# Side-chain choices in a minibinder for a bacterial zinc ribbon protein

The target was a putative zinc ribbon domain-containing protein from bacteria.

Target sequence: MHNNTCLACGMPLNDKSDFGMKNEQGSFCKHCITPDQKVKSCEEIFNGGVQFFMTAIPGTEKNFAERIVRKNMNNLPYWKKNKSLCLKGAIATDKEFQEILSKLG

Starting minibinder, 92 residues: NSRVAREVLKEAERLAKKAKNKAVQKVLAFLIREIRKYPQYMEGVEEAVRQALRGVRKIEAEKDPIYKKGLAWLLQNLKNQIERQLAELKAQ

Computed backbone of the complex, before any changes:
């Protein structure tokens, strides 16, 4: 395995089936690229992340999922460089994020 | 002088012996390395490290591959948070 996480969404890339592409910036999962091998828009990746999180963690309110995905994407170097309007809004705190794992246990 | 460091290292090493998920293995390797090298900072990140270890246990117990990926994503984010918090402590 080359790189461990998707540069655009932070998904672990340990499974070959999740890999999409690699460029000089880093690696991307297949869900973050277009068929012609370009990185999807910030809005597309954000919305996909929210739906994935709610699917993977059932019962999560959309507003909370949005705050979690914003936290993740705003911390990725790929999006820090180009602060997109799609990532403006409430961001989950470190404590809120830690509490997700507590609540699942 | 760090009871937290000893406790979390023991748990991380125990989990690493039986971990099967590659994302889990990499996070455990990260935690073990940081705890051994910087035990003096473990009190400052104790809650996050203990939550990461809880996340490892949940991933290894989960059977549904979709839910497993969601948990692994959360664990990777928590690892990134720990890494940032440790960098802040080291820079003091």
């Amino acid at each position: 395995m080359h790189n461990n996480t998707c540069l655009a969404c932070g998904m672990p890339l340990n499974d070959k089936s999740d890999f999409g592409m690699k460029n000089e910036q880093g690696s991307f999962c297949k869900h973050c690229i277009t068929p012609d091998q370009k990185v999807k828009s910030c809005e597309e990746i954000f919305n996909g992340g929210v739906q994935f999180f709610m699917t993977a963690i059932p019962g999560t309110e959309k507003n909370f999922a949005e705050r979690i995905v914003r936290k993740n994407m705003n911390n990725l170097p790929y999006w820090k460089k180009n602060k997109s309007l799609c990532l403006k809004g409430a961001i989950a705190t470190d404590k809120e994020f830690q509490e997700i794992l507590s609540k699942l246990g | 002088n760090s009871r937290v460091a000893r406790e979390v290292l023991k748990e991380a090493e125990r989990l690493a012996k039986k971990a099967k998920n590659k994302a889990v293995q990499k996070v455990l390797a990260f935690l073990i390395r940081e705890i051994r090298k910087y035990p003096q900072y473990m009190e400052g990140v104790e809650e996050a490290v203990r939550q990461a270890l809880r996340g490892v246990r949940k991933i290894e117990a989960e059977k549904d591959p979709i839910y497993k990926k969601g948990l692994a994503w959360l664990l990777q984010n928590l690892k990134n948070q720990i890494e940032r918090q440790l960098a802040e402590l080291k820079a003091q």

The site on the target included a loop around C9–N14, helical surfaces bearing F53, I68 and N72, and the C-terminal stretch from D94 onward. The binder met it mainly through helix 4, supported by helices 2 and 3.

All structures and effects on binding were computed by a prediction model rather than measured. Each step mutated the template, meaning the best design up to that point.

## Step 1: K58→W and G70→W

Binder K58, in helix 3, hydrogen-bonded to the backbone of target L104, while G70, in helix 4, grazed target F52 and A56. Following both mutations to tryptophan, the binder was predicted to bind far more weakly, and the template was kept.

The variant could not be placed reliably. A bulky ring may not have fitted where glycine sat, although neither mutation was tested alone.

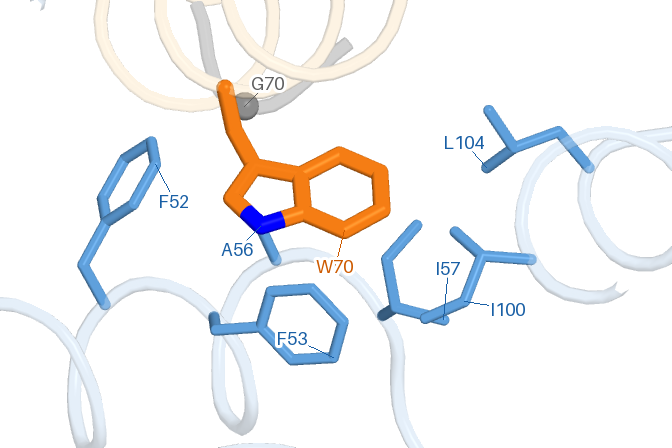
G70→W near target F52, F53 and A56, with the old side chain gray, the new one orange and target residues blue. Each close-up shows one of several predicted models, with close polar atoms joined by dashes; the text goes by what most predictions agree on, which may be fewer bonds.

## Step 2: K58→Y

Tyrosine replaced the same lysine, the partner of the target's L104 backbone. Relative to the template, the mutation was predicted to be about neutral for binding, and it was not retained.

Y58 rested against target L104 and hydrogen-bonded to the backbone of G105, so one backbone bond may have compensated for another.

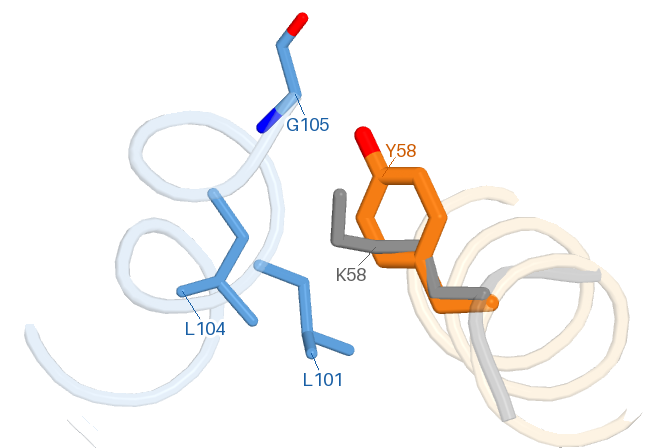
K58→Y beside target L101, L104 and G105.

## Step 3: Q81→N

Binder Q81, in helix 4, lay against target D94 and Q98 and hydrogen-bonded to the latter. Shortening it to asparagine rendered the binder far less potent in the prediction, so glutamine stayed.

No dependable binding geometry emerged. Since both residues carry an amide, the extra reach of glutamine probably mattered.

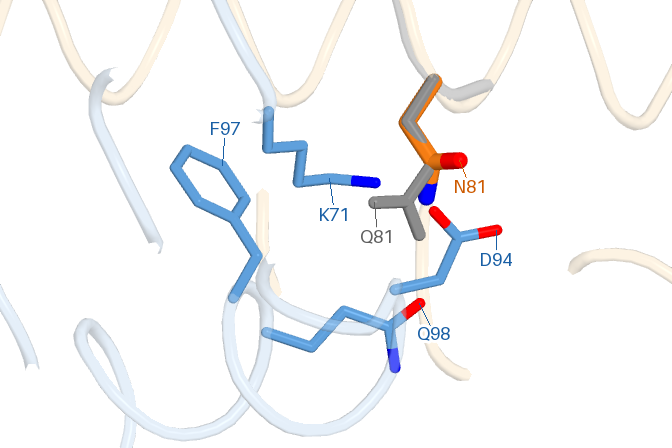
Q81→N laid onto the template's pose, near target K71, D94, F97 and Q98.

## Step 4: K58→Q

Binder K58, bonded to the target's L104 backbone, next became glutamine. After this mutation, the binder was predicted to bind more loosely, and the template was unchanged.

The variant's placement was uncertain. Loss of charge alone seemed an unlikely cause, because uncharged tyrosine had been tolerated. Glutamine may have offered too little nonpolar surface.

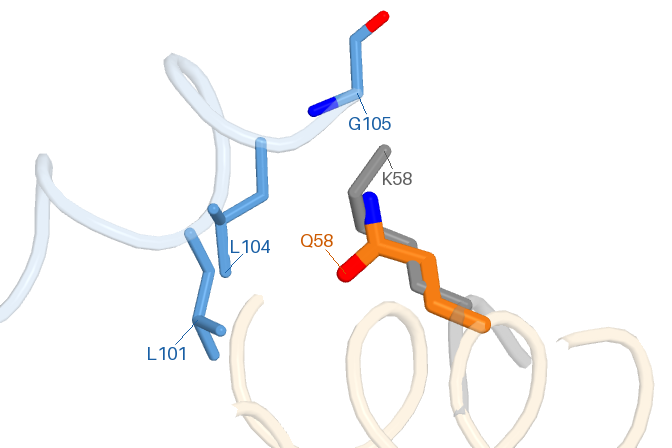
K58→Q beside target L101, L104 and G105.

## Step 5: Y67→I and K69→N

In binder helix 4, Y67 leaned on target A56 and P58, and K69 formed a salt bridge with target D18. What was modeled here was their replacement by isoleucine and asparagine, and it appeared to impair binding. Neither was carried forward.

The new contacts could not be assigned with confidence. Losing the ring, the long positive side chain, or both could have been responsible.

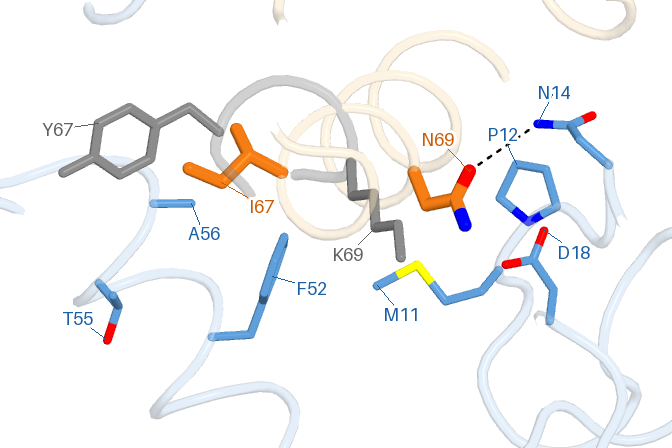
Y67→I and K69→N near target M11, D18, F52 and A56.

## Step 6: L74→W

Binder L74, in helix 4, sat among target F53, I57, F97 and I100. Following its mutation to tryptophan, predicted binding was much weaker, and leucine remained.

The model found no convincing arrangement for the complex. Tryptophan is also hydrophobic, so the likely problem was its size in a pocket that leucine already filled.

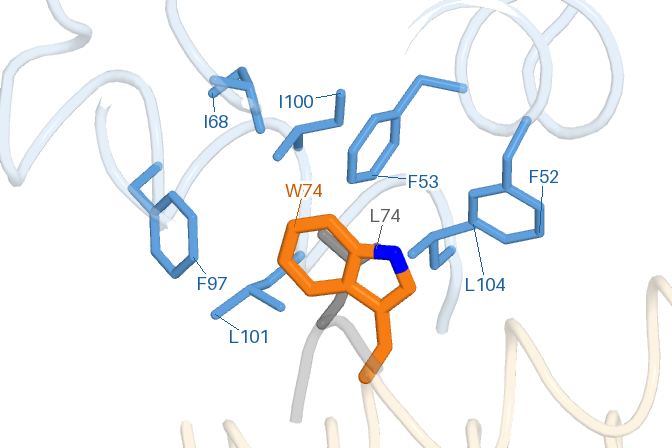
L74→W among target F53, F97, I100 and L101.

## Step 7: K22→Q and E47→D

Binder K22, in helix 2, lay against target N14, while E47, in helix 3, only brushed target Q98. Changing them to glutamine and aspartate was computed to be roughly neutral for binding, and the template stood.

Q22 kept the contact with N14, and D47 remained marginal, which suggested that these peripheral positions had some latitude.

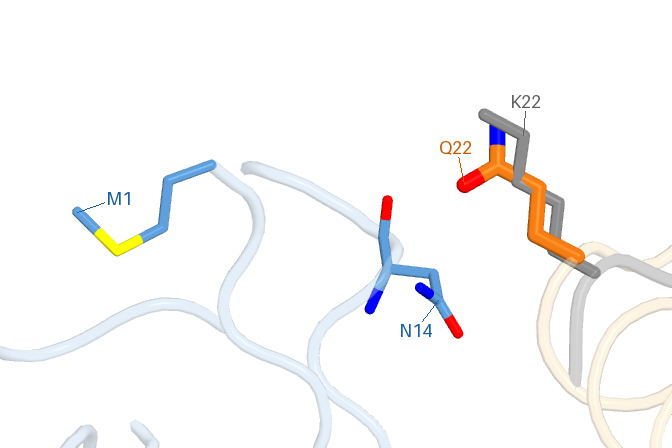
K22→Q near target M1 and N14.

## Step 8: N77→D

Binder N77, in helix 4, hydrogen-bonded to target N72 and touched both N72 and F97. Aspartate here rendered the binder much less potent in the model and was discarded.

The variant had no trustworthy pose. Aspartate closely matches asparagine in shape, so the cost plausibly came from burying a negative charge beside an aromatic ring.

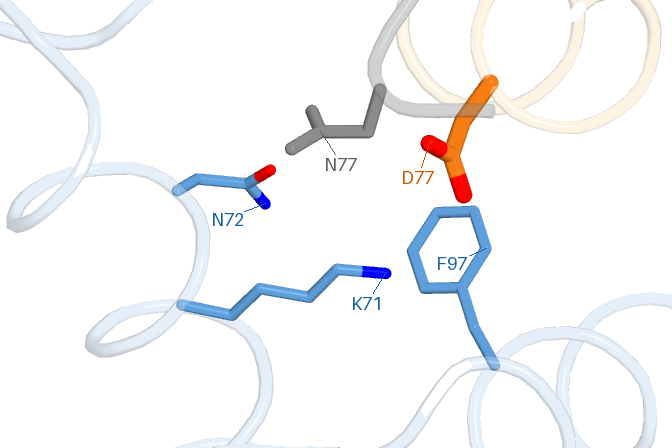
N77→D near target K71, N72 and F97.

## Step 9: K69→H

Histidine replaced binder K69, the salt-bridge partner of target D18. After this mutation, the binder was expected to hold the target more loosely, so lysine was kept.

Its contacts were left unresolved. Histidine is shorter, stiffer and mostly uncharged, and any of these differences could have mattered.

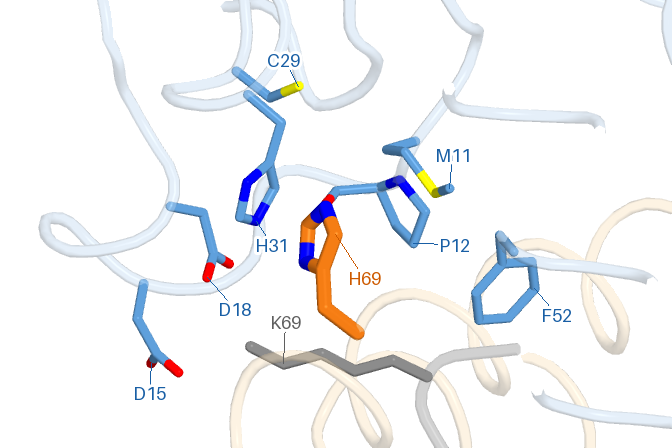
K69→H near target M11, D18, H31 and F52.

## Step 10: N77→M

Binder N77, bonded to target N72 and adjoining F97, was this time changed to methionine. As modeled, the mutation appeared to enhance binding greatly, and this variant became the template.

M77 gave up the hydrogen bond but still nestled against N72 and F97. Nearby, binder K69 gained contacts with target M11 and F52, and binder W73 traded target N72 for G49. Binder Y67 and L74 lost touch with target A56 and I100, respectively. Together with the aspartate result, this suggested that a flexible nonpolar side chain suited the spot better than a polar one, even at the price of a hydrogen bond.

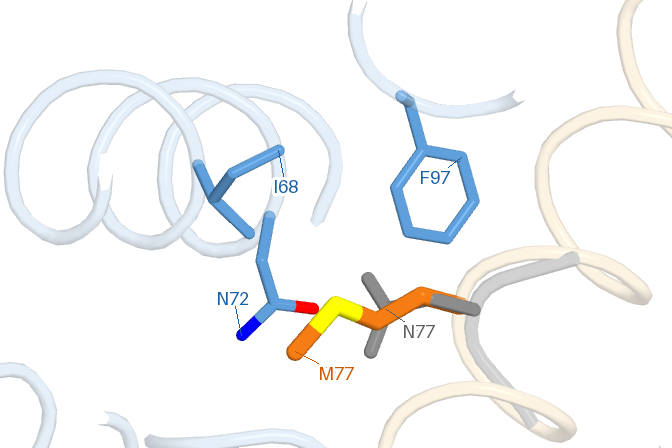
N77→M among target I68, N72 and F97.

## Step 11: R54→V

Binder R54, in helix 3, scarcely reached target G105. Following its mutation to valine, the binder was predicted to bind about as strongly as before, and arginine stayed.

V54 only skimmed target L101 and S102. Changes elsewhere may have balanced out: binder E47 gained a hydrogen bond to target Q98, for example, while binder Q85 lost one to target D94.

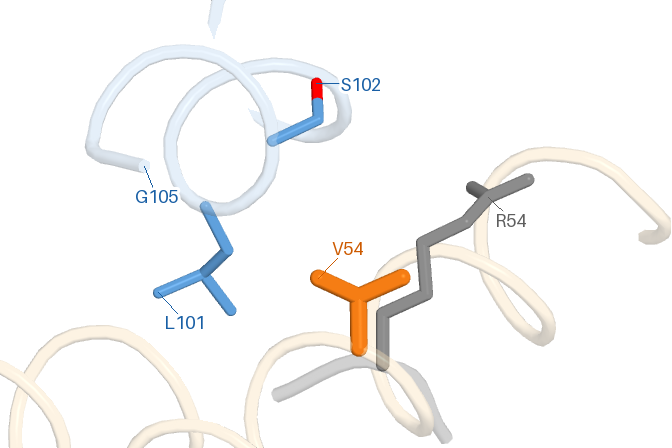
R54→V near target L101, S102 and G105.

## Step 12: K22→H and L78→V

Binder K22 touched target N14, and L78, in helix 4, lay across target F97 and L101. Substituting histidine and valine was predicted to be detrimental to binding relative to the template, and both were dropped.

H22 hardly met N14, and V78 retained L101 but not F97. Binder K58 and Q85 also lost their hydrogen bonds to the target. This pair alone could not show which mutation was responsible.

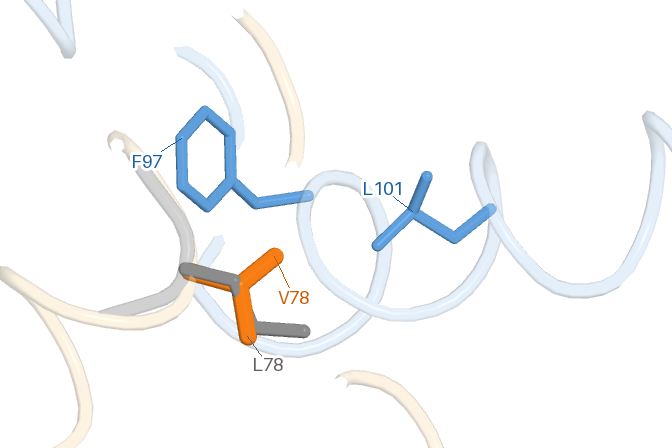
L78→V, from the paired mutations, beside target F97 and L101.

## Step 13: L78→K

Lysine replaced binder L78 against target F97 and L101. This rendered the binder far less potent by prediction, and the template was retained.

K78 kept only L101, and the binder shifted, losing the contacts of its K22 and A23 with target N14 and P12. Binder K58 switched its backbone partner from target L104 to A56. A charge on this hydrophobic patch probably forced the rearrangement.

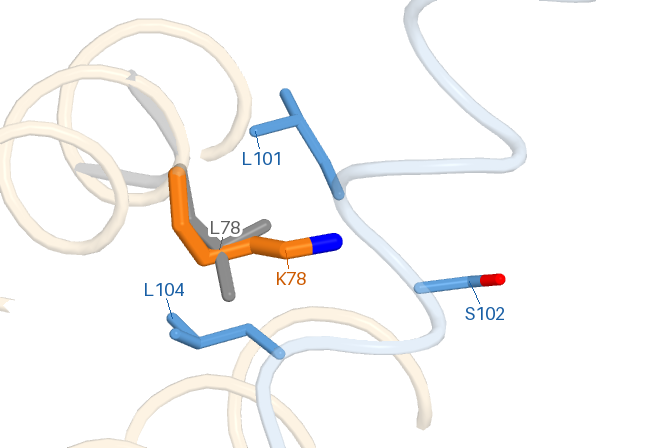
L78→K near target L101, S102 and L104, with the old binder laid onto the new pose.

## Step 14: L78→V

Binder L78, spanning target F97 and L101, now became valine with no accompanying mutation. Afterward, the binder was predicted to bind more loosely, so leucine stayed.

V78 again missed F97, and binder Q85 lost its bond to target D94, although binder Q81 gained contact with F97. Valine was apparently too short, which could also account for the loss in step 12.

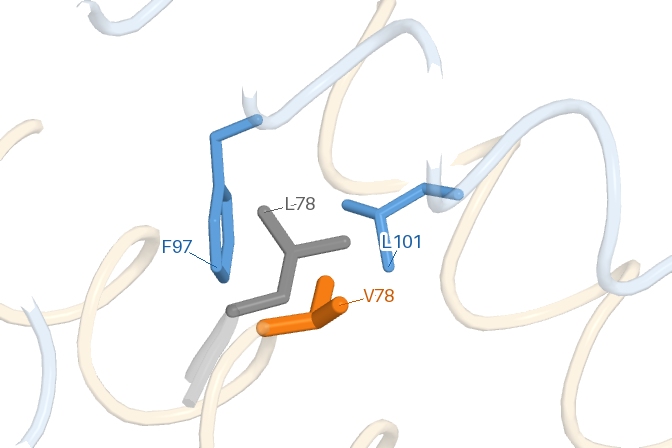
L78→V alone, beside target F97 and L101.

## Step 15: K26→R

In the current template, binder K26, in helix 2, made only glancing contact with target N3. Arginine was modeled in its place and appeared to enhance binding. It joined M77 in the template.

R26 lay against target N4 and hydrogen-bonded to the backbones of N4 and L13. The backbone of binder A23 also gained a bond to target N14. Arginine's broad guanidinium group can donate hydrogen bonds in several directions, which probably let it bridge two parts of the target loop.

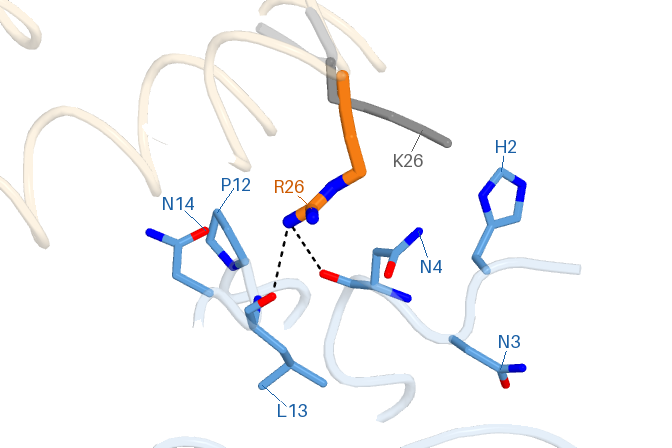
K26→R near target N3, N4, L13 and N14.

## Step 16: Y67→H

Binder Y67 now rested on target I57. Following its mutation to histidine, computed binding was about as strong as before, and tyrosine was kept.

H67 only grazed target A56 and P58, and binder Q51 lost a hydrogen bond to target Q98. These contacts did not explain the neutral result, though close packing at position 67 may have been dispensable.

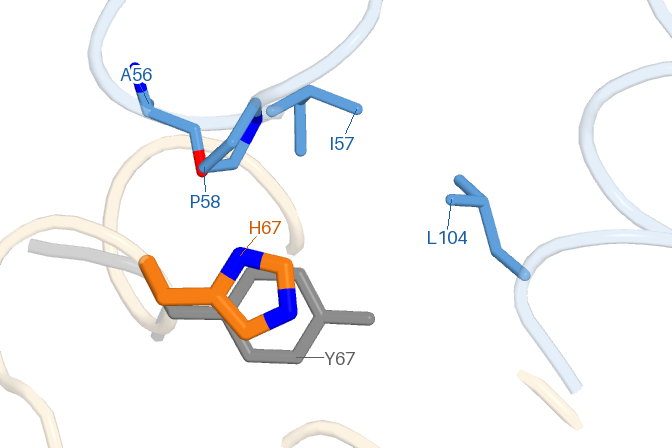
Y67→H near target A56, I57, P58 and L104.

## Step 17: K58→L and K69→R

Binder K58 touched target L104 and bonded to its backbone, while K69 lay on target M11 and F52 and formed a salt bridge with D18. Replacing them with leucine and arginine was predicted to be beneficial for binding, and both entered the template.

L58 settled against target L104 and G105, and binder R54 gained hydrogen bonds to the backbones of target L101 and L104. R69 kept M11 and F52 without the salt bridge. Leucine may have supplied packing while R54 took over the backbone bonding, but neither mutation could be credited separately.

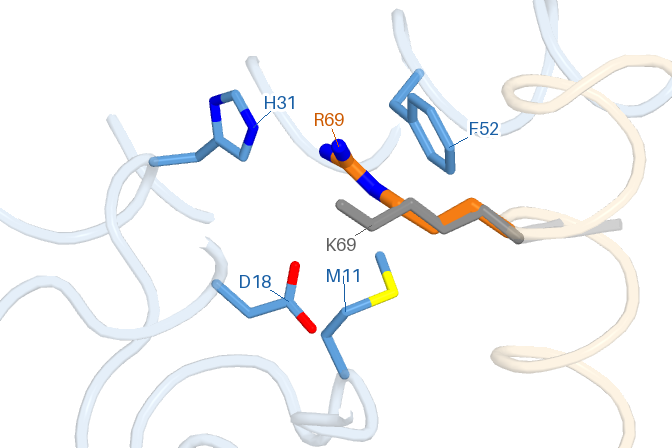
K69→R near target M11, D18, H31 and F52.

## The resulting design

The best design carried K26→R, K58→L, K69→R and N77→M, and was predicted to bind far better than the starting one.

Final sequence: NSRVAREVLKEAERLAKKAKNKAVQRVLAFLIREIRKYPQYMEGVEEAVRQALRGVRLIEAEKDPIYKRGLAWLLQMLKNQIERQLAELKAQ

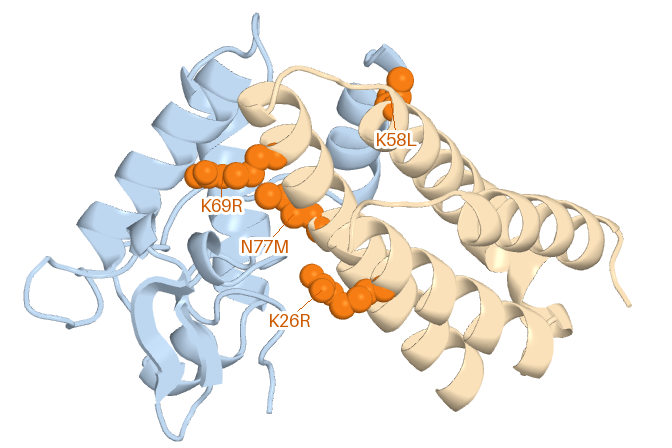
The whole final complex, with the target pale blue, the binder pale orange and the side chains that differ from the start as orange spheres.

## What this target wanted from a binder

The predictions favored a well-fitted hydrophobic face on binder helix 4. W73 covered target M11, G49, F52 and F53, while binder L74, M77 and L78 gathered around target F97. Leucine was preferred at 74 and 78, and methionine at 77 gave the one large predicted gain.

Around this core, the predictions favored polar side chains with reach: arginine at binder position 26 for the target's loop backbone, and glutamine at 81 for target Q98. Binder position 69 did best with a long, positive side chain, although the final design had no salt bridge there. Position 58 accepted lysine, tyrosine or, alongside R69, leucine against target L104. Positions 54 and 67 each tolerated a smaller residue.

The predictions argued against aspartate at binder position 77, lysine at 78, shorter side chains at 69, 78 and 81, and glutamine at 58. They also disfavored the bulk of tryptophan at 74, and possibly at 70.